The target is the sulfur relay protein DsrH from Rheinheimera: MILYQCTGQSTAASPRLLSLITPHDALLFRQDGVYQLLTDQQWPTSKLFALQQDINDRQLPCPPKVQLLSDAEWVELCQKAQQVLLC

The starting design is a 91-residue minibinder: SSFERFSRRFFRIIIEEIIDSAFAVAPASSGSVKGKREVRIKRREGLDIESIDEVLEELKDYVSPSAYRRARERYYSLIEAFKEVMRRRSQ

Backbone model:
């Protein structure tokens, strides 16, 4: 499982990068990247995560079908990943 | 070796998160953009930043005292989360 971390408001993921993401991989949205979860973007995986702190700090609604993580849960997700990349 | 690789990878992630947190609420001013770029350049070179404490000291030159406090609070939260996970793993 590769963990892709998205921190920018616009998807840094080109269509080419999105084509490399498998359904076994995960997307984590943190910092301003959480705003991408408010778009109609279709993601290549259903394993979608966001940091609870970043959602709360921006006063965003809970995004549908996204699991919100504590800091400890974020560390655990990074530990499970074979690789952690920026999206 | 997988534990060692994870630890190094996670410390780099913490450094990026601390930098991002310090600059996240700054207005779109030239100071915040230039400072974030300068800190990231030094971090990428990897020559003078050996620990997260050194990153925090460097940030004092580029951000307001309130932004520095936010970065420190984020650091402590992430270090405690890391310690909690590592305690579970060592059992």
């Amino acid at each position: 499982m590769i963990l892709y971390q998205c921190t920018g408001q616009s998807t840094a993921a080109s269509p080419r990068l999105l084509s490399l993401i498998t359904p076994h991989d995960a997307l984590l949205f943190r910092q301003d990247g959480v705003y991408q979860l408010l778009t109609d973007q279709q993601w290549p995986t259903s394993k979608l995560f966001a940091l609870q702190q970043d959602i709360n700090d921006r006063q965003l609604p809970c995004p549908p079908k996204v699991q919100l993580l504590s800091d400890a849960e974020w560390v655990e997700l990074c530990q499970k990943a074979q690789q952690v990349l920026l999206c | 070796s997988s534990f060692e690789r994870f630890s190094r990878r996670f410390f780099r992630i913490i450094i990026e998160e601390i930098i991002d947190s310090a600059f996240a609420v700054a207005p779109a001013s030239s100071g915040s953009v230039k400072g974030k770029r300068e800190v990231r350049i030094k971090r990428r070179e990897g020559l003078d930043i050996e620990s997260i404490d050194e990153v925090l000291e460097e940030l004092k030159d580029y951000v307001s005292p309130s932004a520095y406090r936010r970065a420190r609070e984020r650091y402590y939260s992430l270090i405690e989360a890391f310690k909690e996970v590592m305690r579970r793993r060592s059992q």

The binder lays helices 1 and 4 across a site with two characters. Target W74, V75 and C78 form a hydrophobic patch, while target R30, Q31, D54, D57, R58 and D71 form a polar region beside it. Every structure and outcome here is a computed prediction, and none comes from an assay.

Each variant is built on the baseline, the best design so far, and compared with it. Residues belong to the binder unless marked as the target's.

Q: Should I13→H, E16→Q, R74→E and A81→M be considered a gain-of-binding variant?

A: No, it is predicted to lose a great deal, and the baseline stays. In the starting design, I13 rests on target W74 and V84, R74 forms a salt bridge with target D71, and A81 sits against target D71 and A72. The variant cannot be placed reliably. Turning R74 into an acid beside an aspartate plausibly hurts, but the mutations cannot be judged separately.

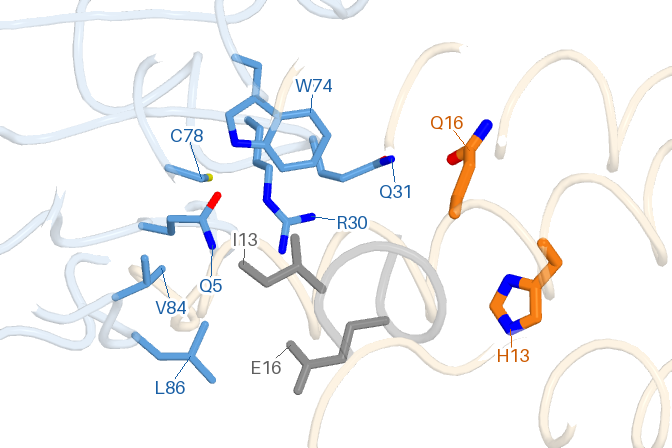
E16→Q and I13→H on the earlier pose near target R30, Q31, W74 and V84, with old side chains gray, new ones orange and target residues blue. These views use one predicted model apiece and draw its polar contacts as dashes; the description keeps to bonds found in a majority of the models.

Q: Are R9→N, V33→I, R40→L and R43→F together expected to enhance or reduce affinity?

A: They are expected to do neither, so the baseline stays. N9 gives up the arginine's hydrogen bonds to the backbone of target C78, A81 and Q82, and the other mutated positions make no lasting contact. The binder shifts: F10 leaves the hydrophobic patch, while S2 and F3 reach the target. Those changes may offset each other.

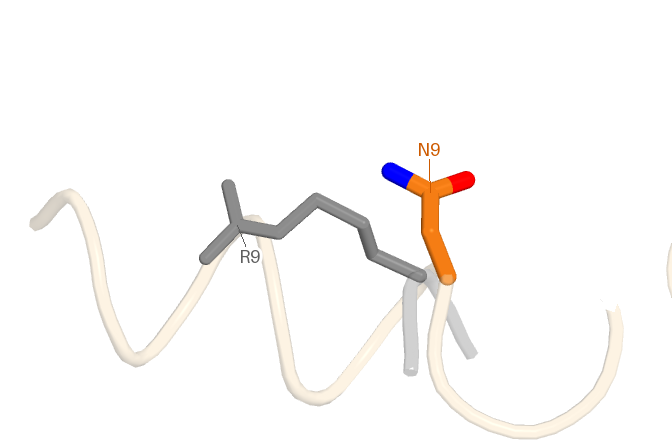
R9→N, with the old binder overlaid on the new pose and no target residue near enough to draw.

Q: Do I13→L, E17→D, S21→I and I52→L improve complementarity with the target?

A: No, predicted binding worsens, and we discard them. L13 keeps its hydrophobic partners, but the shorter D17, though still bonded to target R30 and Q31, no longer reaches target W74. I21 cannot make serine's hydrogen bond to target Q31, and D20 loses its salt bridge to target R30. A thinner polar network is a likely cause.

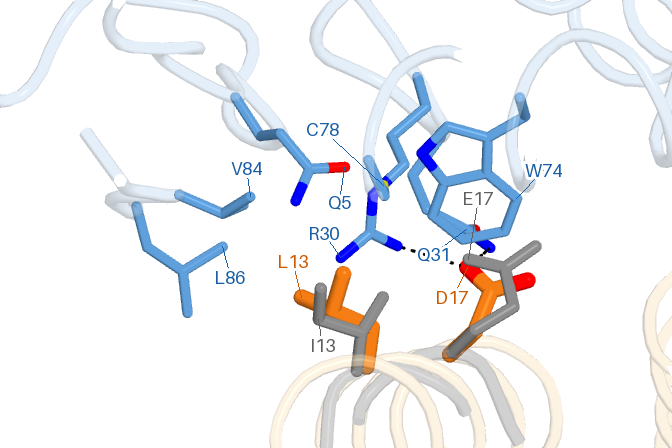
I13→L and E17→D near target Q5, R30, Q31, W74 and V84.

Q: Would I regret ordering S2→H, I13→A, E17→Q and R89→L, binding-wise?

A: No, modelled binding improves, and this becomes the baseline. E17 pairs with target R30 but also lies close to the negative target D54. Neutral Q17 hydrogen-bonds to both, as well as to target Q31, which probably turns a repulsion into an attraction. Meanwhile E16 pairs with target R30, F10 joins the smaller A13 on target W74, and H2 and L89 lie by target Q79. The gain comes even though R9 loses its hydrogen bonds to the target backbone.

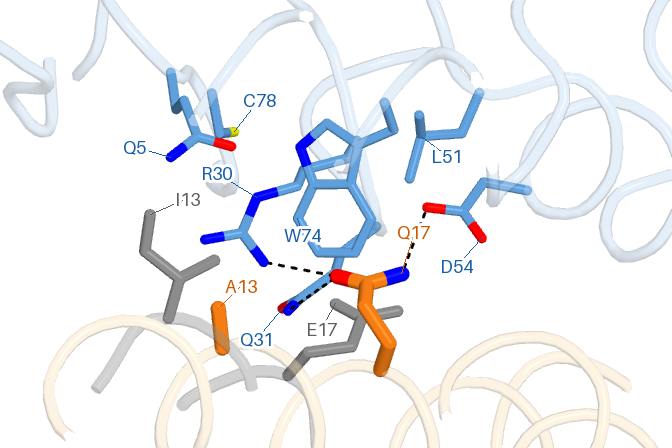
E17→Q and I13→A near target R30, Q31, D54 and W74.

Q: Is complex formation favoured or disfavoured by D20→V, R40→Q, R88→E and L89→F?

A: It is strongly disfavoured in the prediction, so nothing carries forward. In the baseline, D20 forms a salt bridge with target R58, and R88 with target E76. No trustworthy pose emerges for the variant, but valine would remove the first pairing and glutamate would make the second repulsive.

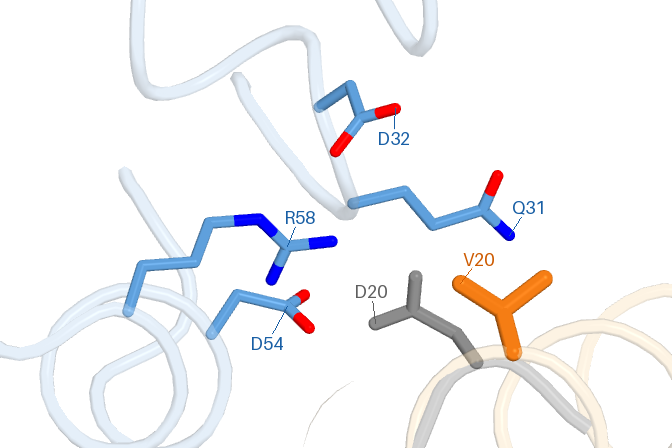
D20→V near target Q31, D32, D54 and R58.

Q: Could you tell me whether the F6→L, D20→E, R74→Y and F82→L variant loses or gains affinity relative to the baseline?

A: It loses much of its predicted affinity and is dropped. With its placement uncertain, we can only reason from the baseline. There, R74 pairs with target D54 and D71, which needs a charge that tyrosine lacks. F6 lies on target C78 and Q79, where leucine may cover less surface.

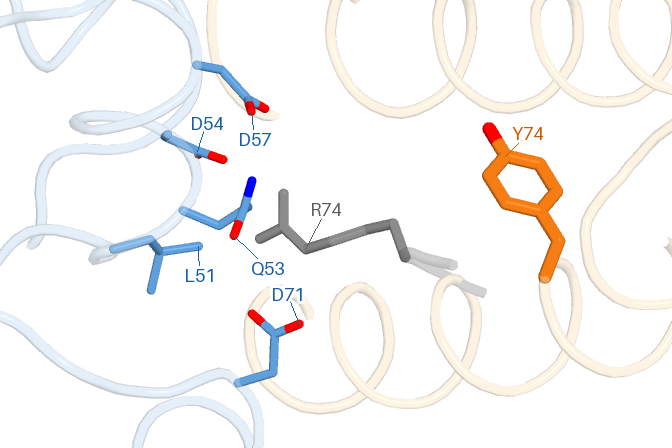
R74→Y on the earlier pose near target Q53, D54 and D71.

Q: Should S21→T, R74→A, L78→F and A81→F count as a gain-of-binding variant?

A: No, computed binding falls sharply, and the baseline holds. L78 normally fits against target D71 and W74, and A81 against target D71 and A72. Aromatic rings may crowd this close approach, while A74 removes the arginine's charge. There is no dependable structure to check either idea against.

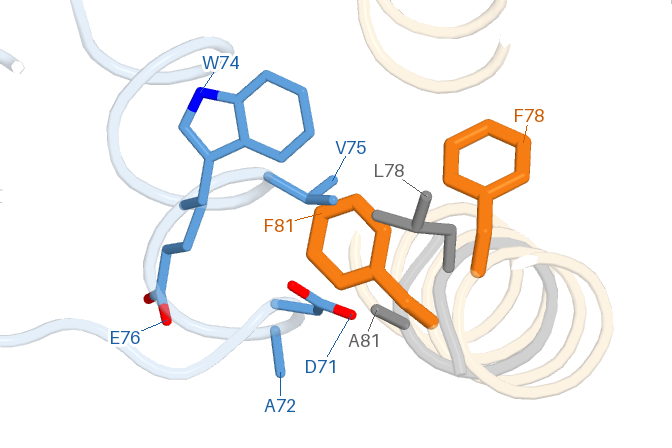
A81→F and L78→F on the earlier pose near target D71, A72, W74 and V75.

Q: Is the combination F6→D, F10→K, Q17→L and A81→E expected to be affinity-enhancing or affinity-reducing?

A: It is expected to be strongly reducing, and we set it aside. No clear binding mode appears, and the chemistry looks inverted. Charges replace the phenylalanines on the hydrophobic patch, leucine cannot make Q17's hydrogen bonds, and E81 would put an acid beside target D71.

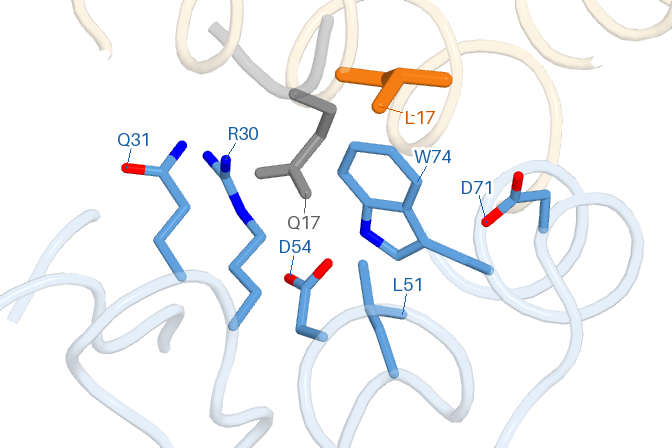
Q17→L on the earlier pose near target R30, Q31, D54 and W74.

Q: Do R9→A, E16→R, A81→L and F82→L make the interface more complementary?

A: No, predicted binding is far worse, so the baseline remains. R16 would face target R30 with a like charge where E16 makes a salt bridge, and L81 adds bulk against target D71 and A72. Either could explain why the variant finds no settled position.

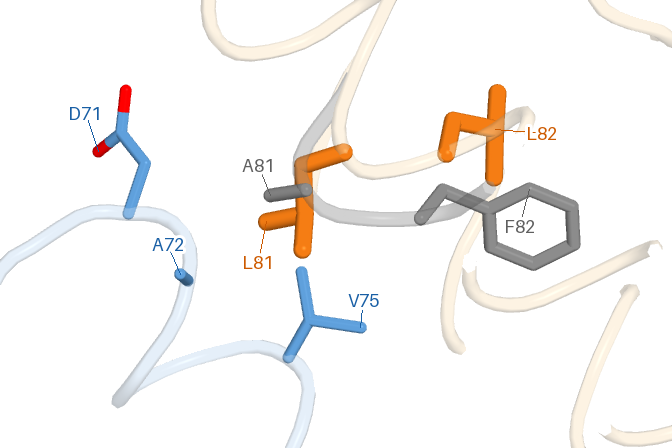
A81→L and F82→L on the earlier pose near target D71, A72 and V75.

Q: Is A24→I, V25→I, A81→R and L89→Q a variant I'd regret ordering?

A: Probably, since modelled binding gets much worse, and we leave it behind. In the baseline, A24 and V25 touch target D57, and L89 touches target Q79. The new contacts cannot be read reliably, but R81 is a natural suspect, as every enlargement of A81 so far accompanies a large loss.

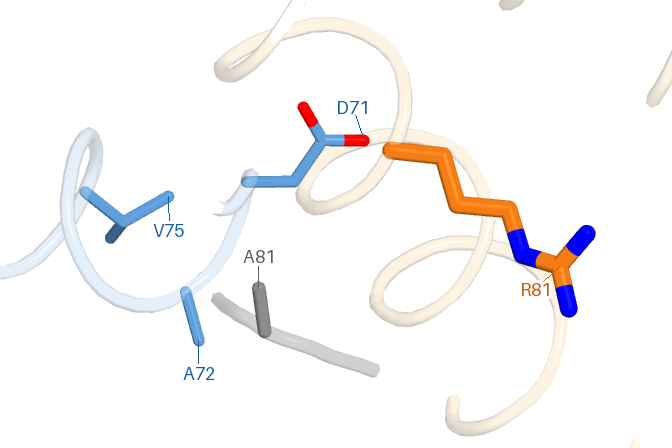
A81→R on the earlier pose near target D71, A72 and V75.

Q: Do A24→W, R40→Q and L78→Y favour or disfavour complex formation?

A: They are predicted to disfavour it strongly, and are not kept. Y78 retains leucine's partners, adds a hydrogen bond to target D71 and reaches target V75. W24 lies on target R58 instead of target D57. Q17 loses its hold on target Q31, but S21 gains hydrogen bonds, so the contacts do not explain a loss this large.

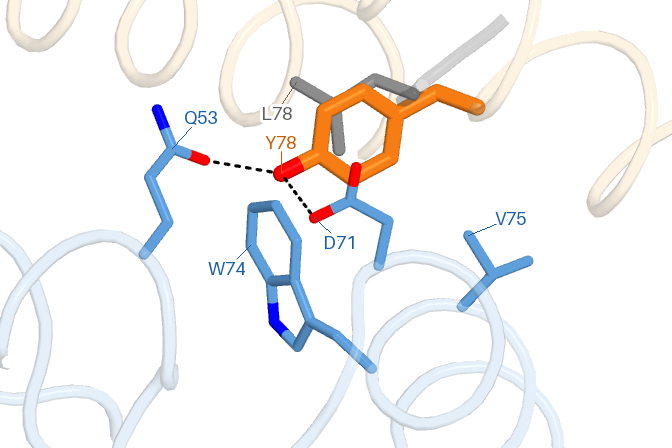
L78→Y near target Q53, D71, W74 and V75.

Q: Would you tell me whether the R9→Y, E16→V and Q17→W variant loses or gains affinity?

A: It loses predicted affinity heavily, leaving the baseline unchanged. Although no convincing complex is available to inspect, V16 cannot pair with target R30. Bulky tryptophan is also unlikely to reproduce glutamine's bonding to target R30, Q31 and D54.

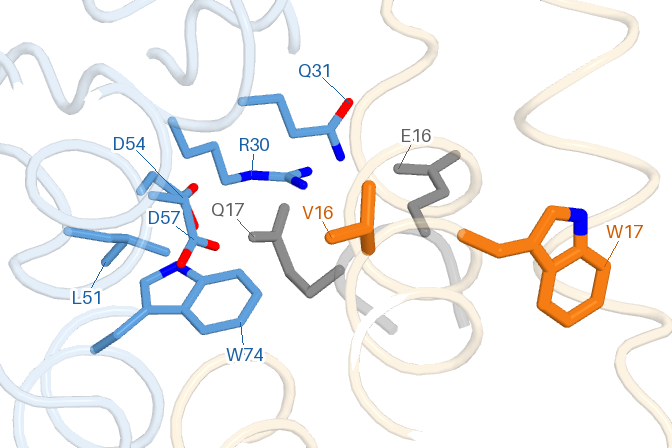
Q17→W and E16→V on the earlier pose near target R30, Q31, D54 and W74.

Q: Should R9→E, D20→Q and L78→V be considered a gain-of-binding variant?

A: No, the computed loss is large, and we keep the baseline. The variant's pose is unresolved. R9 only grazes target V84 in the baseline, so suspicion falls more on Q20, which lacks the charge to pair with target R58, and V78, which may be too short for target W74.

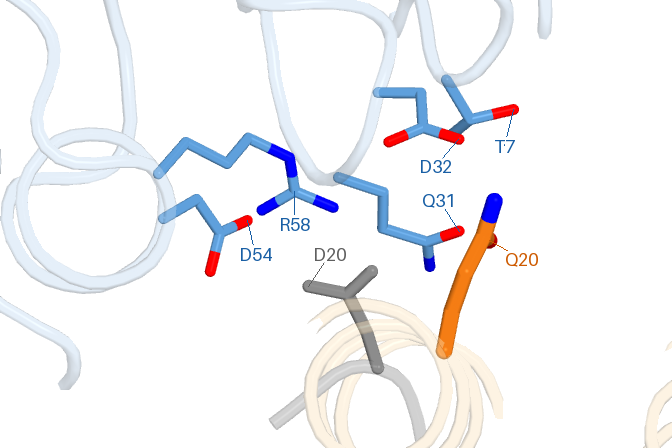
D20→Q on the earlier pose near target Q31, D32, D54 and R58.

Q: Are R9→N, A24→L and I41→E expected to enhance or reduce affinity?

A: They are expected to enhance it, and all enter the baseline. N9 and E41 stay clear of the target, whereas L24 extends alanine's contact with target D57 to target R58. H2 also gains a hydrogen bond to the backbone of target Q79, and D20 is no longer close to target D57, though R74 loses its bridge to target D54. Leucine plausibly helps by lying along the carbon portions of its charged neighbours. Bulk alone is no guarantee, since isoleucine and tryptophan at 24 both appear in losing variants.

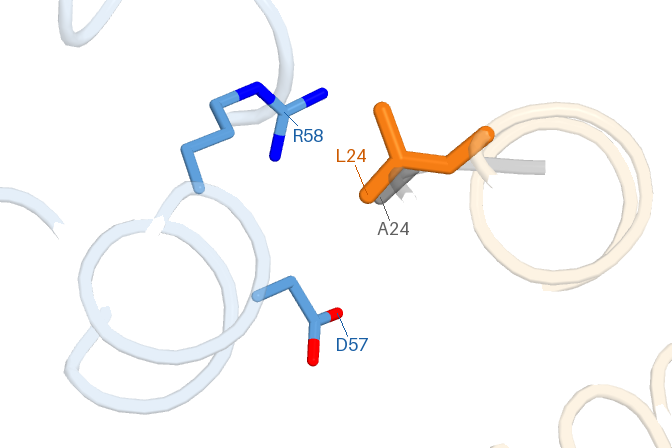
A24→L beside target D57 and R58.

Q: Do A26→I, A28→R and S64→P improve complementarity at the interface?

A: Yes, predicted binding improves, giving a new baseline. These are loop positions that form no stable contact with the target before or after. Elsewhere, R70 gains a salt bridge to target D57. Proline restricts the backbone and might help position helix 4, but the contacts establish no such link.

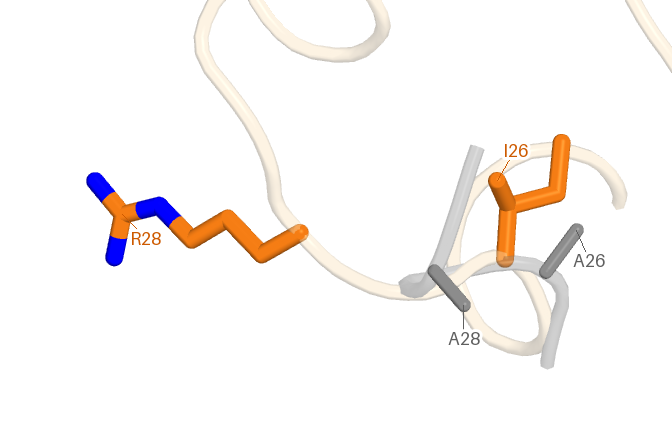
A26→I and A28→R, with no target residue near enough to draw.

Q: Would I regret ordering R12→K, I14→A and E80→S?

A: Not really, as modelled binding is about the same, and the baseline stays. Positions 12 and 80 remain off the interface, and A14 merely brushes target W74. Q17 gains some contact with target R30 while F10 loses target C78, changes that may be minor or may cancel.

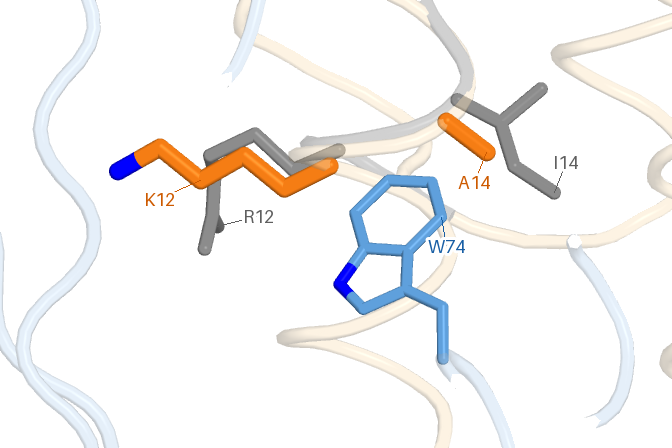
I14→A and R12→K, shown with target W74.

The best design is predicted to bind far better than the start. It carries S2→H, R9→N, I13→A, E17→Q, A24→L, A26→I, A28→R, I41→E, S64→P and R89→L.

Its sequence is: SHFERFSRNFFRAIIEQIIDSAFLVIPRSSGSVKGKREVREKRREGLDIESIDEVLEELKDYVPPSAYRRARERYYSLIEAFKEVMRRLSQ

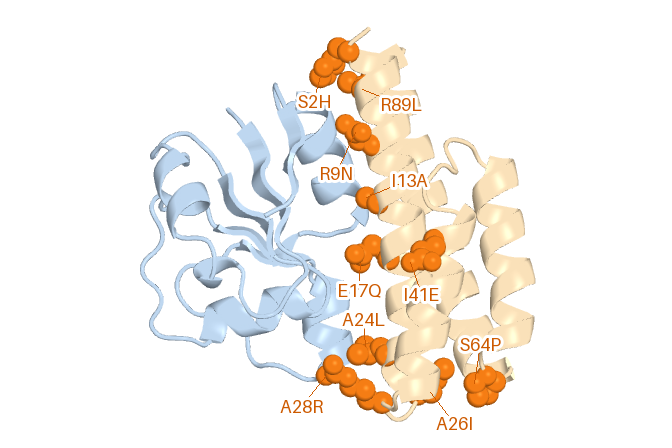
The final complex, with the target pale blue, the binder pale orange and side chains that differ from the start as orange spheres.

What, then, does DsrH want from a binder? Because the mutations come in groups, each preference is an inference. On the hydrophobic patch around target W74, V75 and C78, the predictions favour nonpolar cover from F6, F10, L78, F82 and V85, with alanine sufficient at 13 and a small residue at 81. In the polar region they favour a neutral hydrogen-bonding side chain, Q17, between target R30, Q31 and D54, and leucine at 24 against target D57 and R58. They also favour matched charges: D20 with target R58, R70 with target D57, R74 with target D71 and R88 with target E76. Arginine at 9 appears dispensable.

The predictions argue against enlarging A81, putting aromatics or valine at 78, making 17 hydrophobic, replacing D20, placing charges at 6 and 10, and giving up the positive charge at 74 or 88.